Client: What surface does this nanobody cover on its target, the bacterial UPF0102 protein FDZ69_08450?

Target: MTEARLSLGRLGEDLAVRHLEQRGFTILARNHRTPVGELDIVARDRSHLLFIEVKTRRSTAFGVPAEAVGARKQRQIVRAAQWYLASRRFPDLQPRFDVIAVIAGRGEPAVTHIANAFGL

Starting nanobody: QVQLQESGGGLVEAGGSLRLSCLGSGLISSLDGMGWFRQAPGKEREFVASIYFDDGAKNYADSVKGRFTISRDNAKNTVYLQMSSLKPEDTAVYYCAGMSRRLRFVWGQGTQVTVSS

The two are predicted to dock like this:
């Protein structure tokens, strides 16, 4: 069970990265650790610096939007982004916080990209 | 228009203790937290400790865990770094940092800590 959940999380992140690359985003970091938390994916395009939380589950049931990120987790992600930027400068990029929700059921995985899922 | 002023640096023998202070003034409400970084000659500035104001969360670099303690005055304008069991490797300029809501750090001017063997 624990190994299966770790594999699911890795699958979800790999699918999220593929989704981003197919749409022309450049991946800057994966699983970036900071003293205050981890950033799943950092990516950019011409105008935005993206901090992306990946949520993966096997769908069988409901109803709870896969994209929901609780207030505590949102705060953790914002803090980790501050840390990422403490030693890095992207003067032409606007920071943005996205969620990529992955439902990895029996068939082809469903990938939903929610831009601007939450703000500062 | 946040201004940070460090104090409390100096010369101390190995094994000794020192307490640094960082006084914030101006638009303090724009900060989510404060912390300490340090820079030894010829090295990059490195993280030491941080404290977030809303939940009191504290974080430390592995190299200082168990020896340094960050704390906040209840008046909310001063953050302290209590350093104990000091080693020559702790010699550096220590900078106070303010963590802005706009994903930027605000820096103080630094205070020298020198640990003699």

Consultant: It covers a helical face bearing Arg79, Gln82, Trp83, Leu85 and Ala86, plus loop residues Pro35, Val36 and Leu120 and strand residues Pro95 and Phe97. Numbering is sequential along each chain, without an antibody scheme. All structures and outcomes here come from computation rather than experiment.

Client: What does N59T do in the binder's CDR2?

Consultant: It is computed to be favorable, so this mutant becomes the template, the best design so far. Asn59 touches the target's Pro35 and Val36 and hydrogen-bonds to the Pro35 backbone. Threonine keeps only the Pro35 packing, so the contacts do not explain the gain.

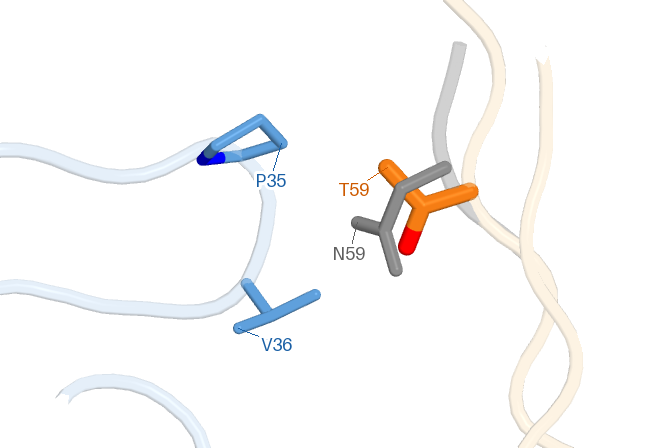
N59T beside Pro35 and Val36, with the old side chain gray, the new one orange and target residues blue. The close-ups each come from a single predicted structure, whose polar contacts are dashed; the discussion ignores those that don't recur across predictions.

Client: And S50D+Y52Q+S100G?

Consultant: That is computed to be strongly unfavorable. In the template, Ser50 rests against the target's Trp83, Tyr52 lies along Arg79 and hydrogen-bonds to Gln82 and Trp83, and the Ser100 backbone bonds to Gln82. The mutant cannot be placed reliably, and no single substitution can be blamed.

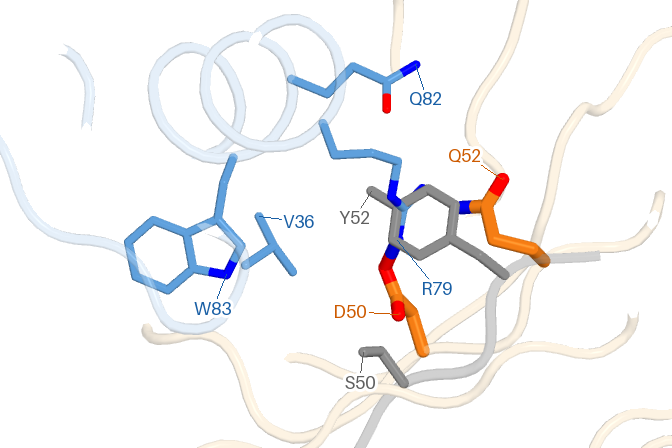
Y52Q and S50D near target Val36, Arg79, Gln82 and Trp83.

Client: How does L103Y fare in CDR3?

Consultant: It comes out unfavorable in the computation. Leu103 nestles among the target's Gln82, Leu85, Pro95, Phe97 and Leu120. Tyrosine loses Leu120, suggesting that a flat ring with a polar tip fits this largely hydrophobic pocket less well.

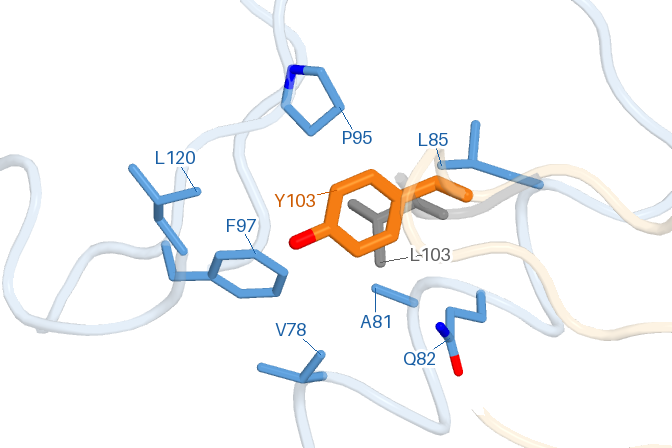
L103Y among target Gln82, Leu85, Pro95, Phe97 and Leu120.

Client: What about S50W in CDR2?

Consultant: The computed effect is very unfavorable. Tryptophan still meets the target's Trp83, and binder Met99 gains contact with Gln82, but Tyr52 and Ser100 lose their Gln82 hydrogen bonds and Thr59 leaves Pro35. The added bulk probably displaces the binder.

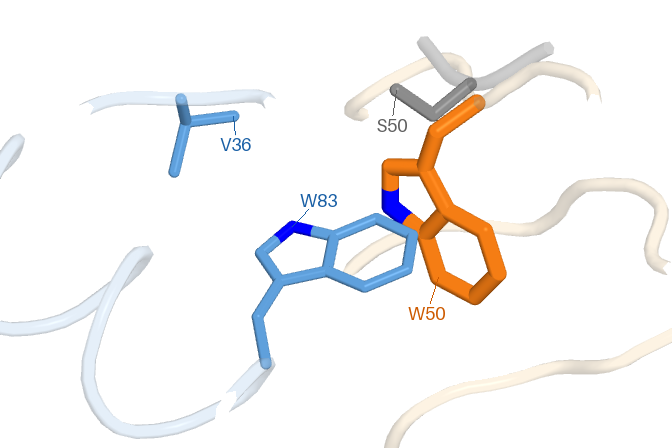
S50W beside target Val36 and Trp83.

Client: And F105W in CDR3?

Consultant: This substitution is computed to be favorable and joins the template. Tryptophan keeps phenylalanine's packing against the target's Gln82, Trp83 and Ala86 and adds a hydrogen bond to the Gln82 backbone. Its ring NH, which phenylalanine lacks, plausibly explains the gain. Gln82 also trades hydrogen bonds with binder Asp32 and Tyr52 for one with the Arg104 backbone and contact with Met99.

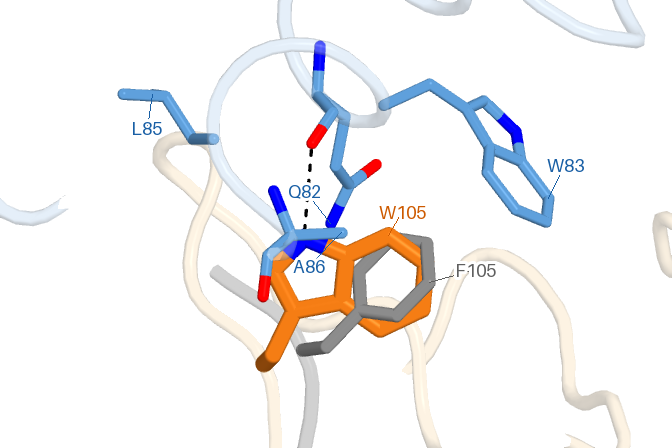
F105W near target Gln82, Trp83, Leu85 and Ala86.

Client: What happens with S50R?

Consultant: It is computed to be highly unfavorable, with no dependable binding mode. Arginine, like tryptophan, is far larger than serine, so space beside the target's Trp83 appears limited.

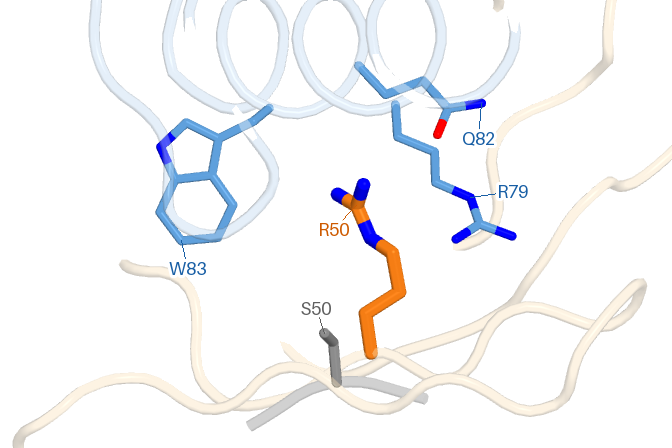
S50R near target Arg79, Gln82 and Trp83.

Client: And L103M?

Consultant: The prediction is unfavorable, although methionine touches the same target residues as leucine. The target's Gln82 swaps binder Met99 and Arg104 for its earlier partners, Asp32 and Tyr52. Branched leucine may seat CDR3 better than a flexible chain does.

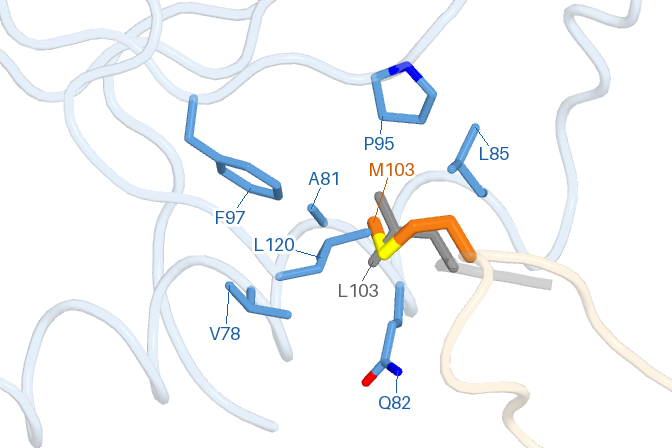
L103M among target Ala81, Gln82, Leu85, Pro95 and Leu120.

Client: How about D32H+Y52I+T59S?

Consultant: Together they are computed to be strongly unfavorable, leaving the docking uncertain. In the template, Asp32 has no stable partner, Tyr52 engages the target's Arg79 and Trp83, and Thr59 touches its Pro35. Losing tyrosine is a plausible cause, but it is not isolated here.

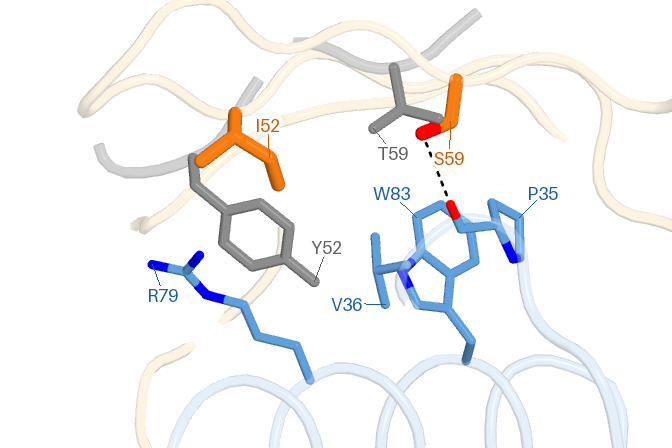
Y52I and T59S near target Pro35, Val36, Arg79 and Trp83.

Client: What does M99Y do in CDR3?

Consultant: Its computed effect is unfavorable. Met99 lies against the target's Gln82 and Trp83, whereas tyrosine only grazes Gln82. That glutamine again bonds to binder Asp32 and Tyr52 instead of the Arg104 backbone. A rigid ring may not settle where methionine can bend.

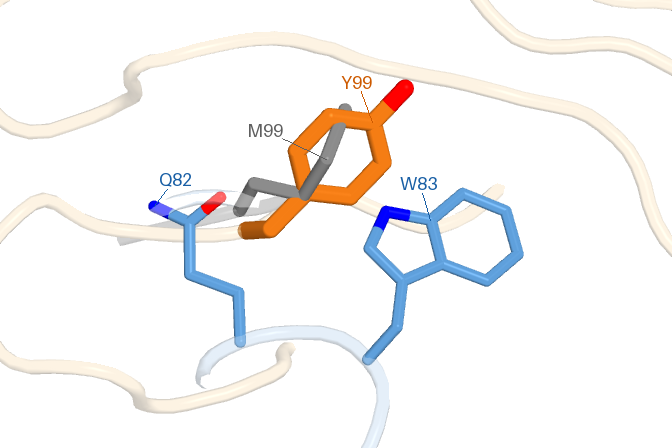
M99Y beside target Gln82 and Trp83.

Client: And Y52R?

Consultant: This mutant is computed to be very unfavorable and yields no trustworthy complex. It removes the side chain that packs along the target's Arg79 and bonds to Trp83, and probably puts a repelling positive charge near Arg79.

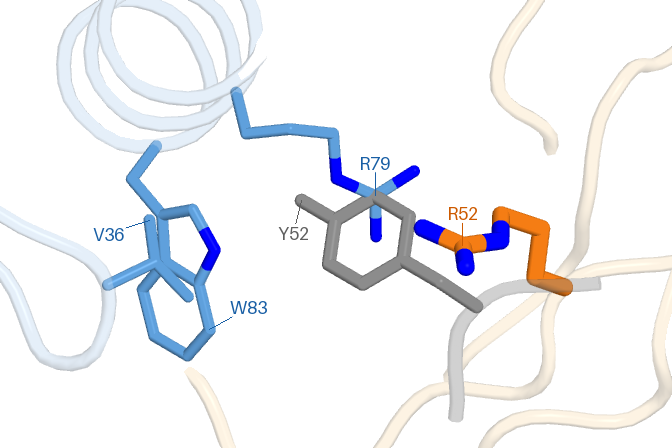
Y52R near target Val36, Arg79 and Trp83.

Client: What of D32E in CDR1?

Consultant: It is favorable by computation and is carried forward. Aspartate has no lasting contact, while the longer glutamate just brushes the target's Gln82. Extra reach may help, but so faint a contact explains little.

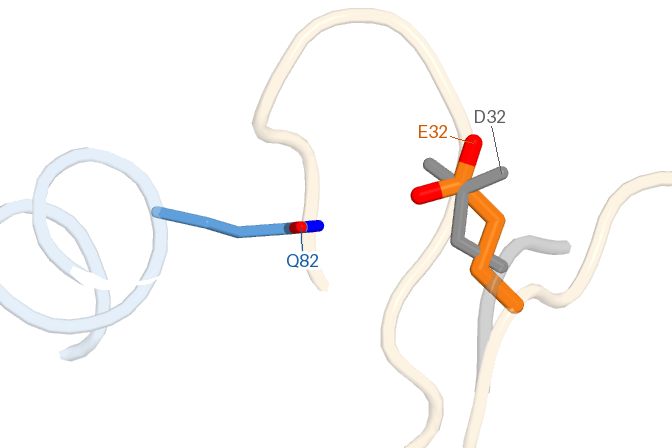
D32E beside target Gln82.

Client: And A57S+T59N+R102N?

Consultant: The combination is computed to be favorable and becomes the template, restoring Asn59. Asn102 settles against the target's Leu120, which arginine only skims. Position 59 keeps its Pro35 contact, and position 57 has no steady partner either way. Binder Phe37 and Leu103 gain target Ala86 and Val78, respectively, while Asp55 loses its salt bridge to Arg79 and Met99 leaves Gln82. Closer packing may be the benefit, but the credit belongs to the set.

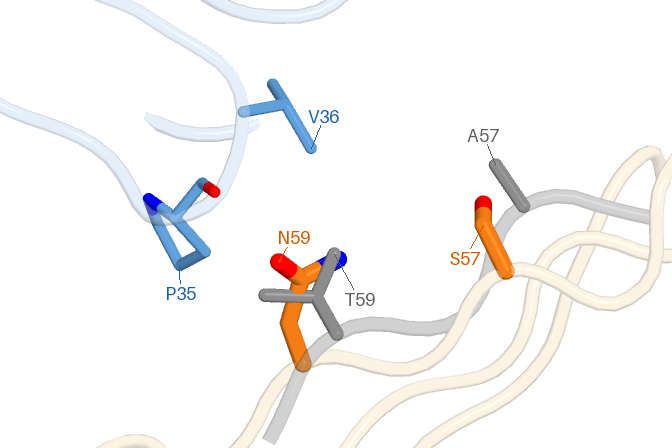
T59N and A57S near target Pro35 and Val36.

Client: What does K58T do?

Consultant: It is computed to be about neutral, so the template keeps lysine. Neither side chain engages the target from this CDR2 position.

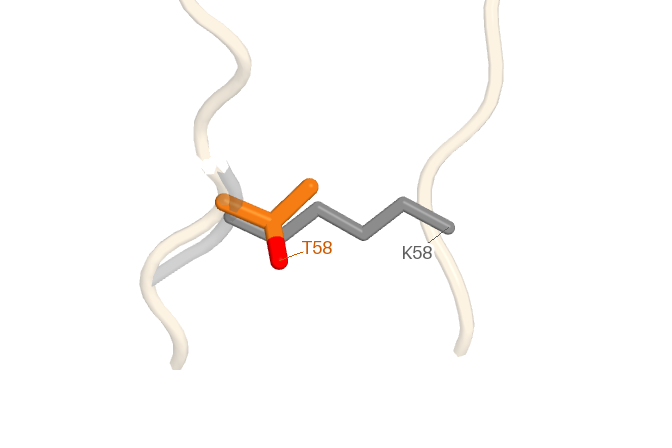
K58T, with no target residue close enough to draw.

Client: And L103G?

Consultant: The result is computed to be severely unfavorable, with no reliable placement. Leu103 now touches the target's Val78, Gln82, Leu85, Pro95, Phe97 and Leu120. Glycine has no side chain and presumably leaves that pocket empty.

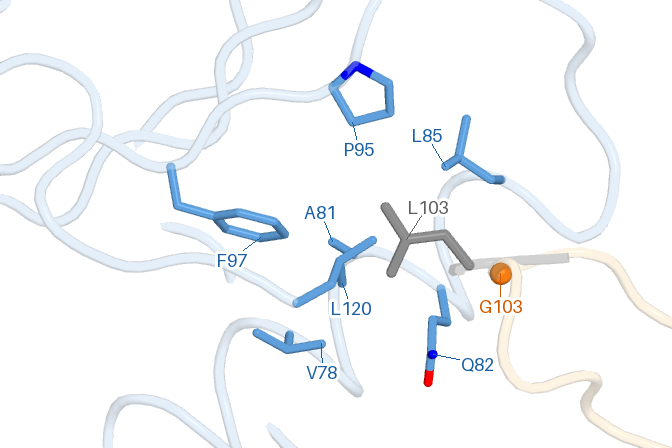
L103G among target Val78, Leu85, Pro95, Phe97 and Leu120.

Client: How does E32G+D54I+L103I fare?

Consultant: It is strongly unfavorable in the prediction, and its position on the target is unresolved. In the current template, Glu32 and Asp54 both form salt bridges with the target's Arg79. This mutant removes both charges and moves the branch point of the pocket residue at 103, so the causes cannot be separated.

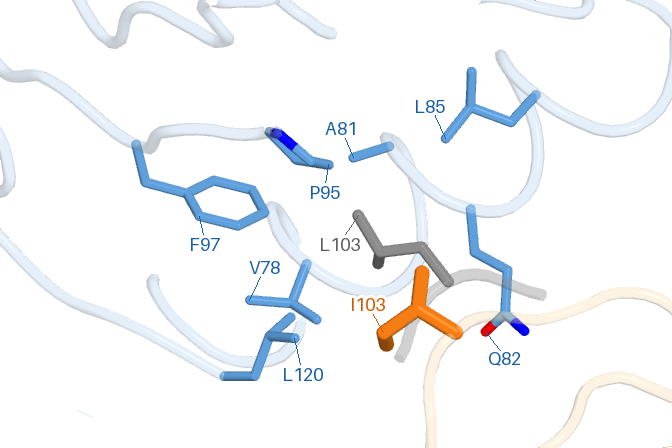
L103I laid onto the template's pose, among target Val78, Leu85, Pro95, Phe97 and Leu120.

Client: And E32N+N102R+W105Y?

Consultant: These substitutions are computed to be very unfavorable. Asn32 loses the salt bridge to the target's Arg79, Arg102 scarcely reaches Leu120, and Tyr105 keeps the Gln82 backbone bond but loses Trp83. Binder Met99 also leaves Trp83, and Leu103 leaves Val78. New links from binder Asp55 and Ser57 to Arg79, and Asn59 to Val36, apparently do not compensate.

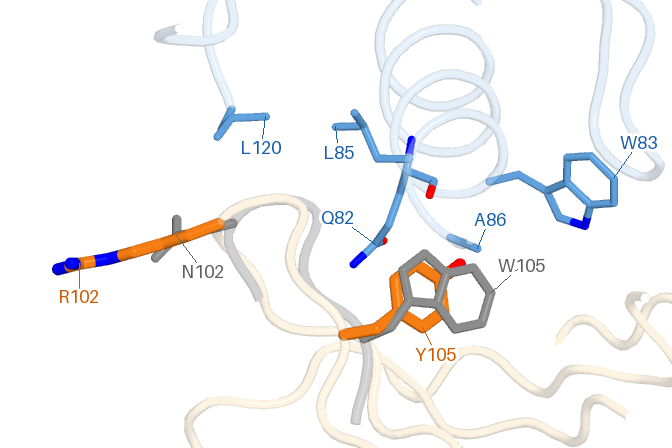
W105Y and N102R near target Gln82, Trp83, Ala86 and Leu120.

Client: Which design is best overall?

Consultant: The one carrying D32E+A57S+R102N+F105W, computed to be far more favorable than the start.

Its sequence: QVQLQESGGGLVEAGGSLRLSCLGSGLISSLEGMGWFRQAPGKEREFVASIYFDDGSKNYADSVKGRFTISRDNAKNTVYLQMSSLKPEDTAVYYCAGMSRNLRWVWGQGTQVTVSS

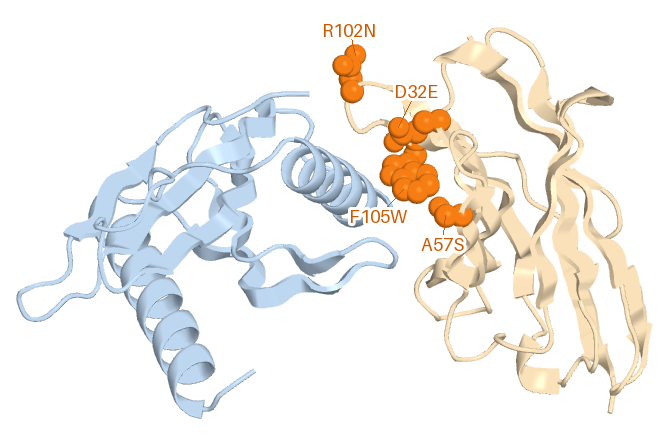
The final complex, with the target pale blue, the binder pale orange and side chains that differ from the start as orange spheres.

Client: So what does this target want from a binder?

Consultant: The predictions favor leucine at 103, filling the target's pocket around Leu85, Pro95, Phe97 and Leu120, and tryptophan at 105, covering its Trp83 while bonding to the Gln82 backbone. Small Ser50, aromatic Tyr52 and flexible Met99 join the binder's framework Phe37 and Phe47 around Trp83. Acidic side chains at 32 and 54 appear to suit the target's Arg79, and Asn102 its Leu120, though the evidence for 54 and 102 comes only from combined substitutions. The predictions argue against bulk at 50, arginine at 52, tyrosine at 99, and tyrosine, methionine or glycine at 103.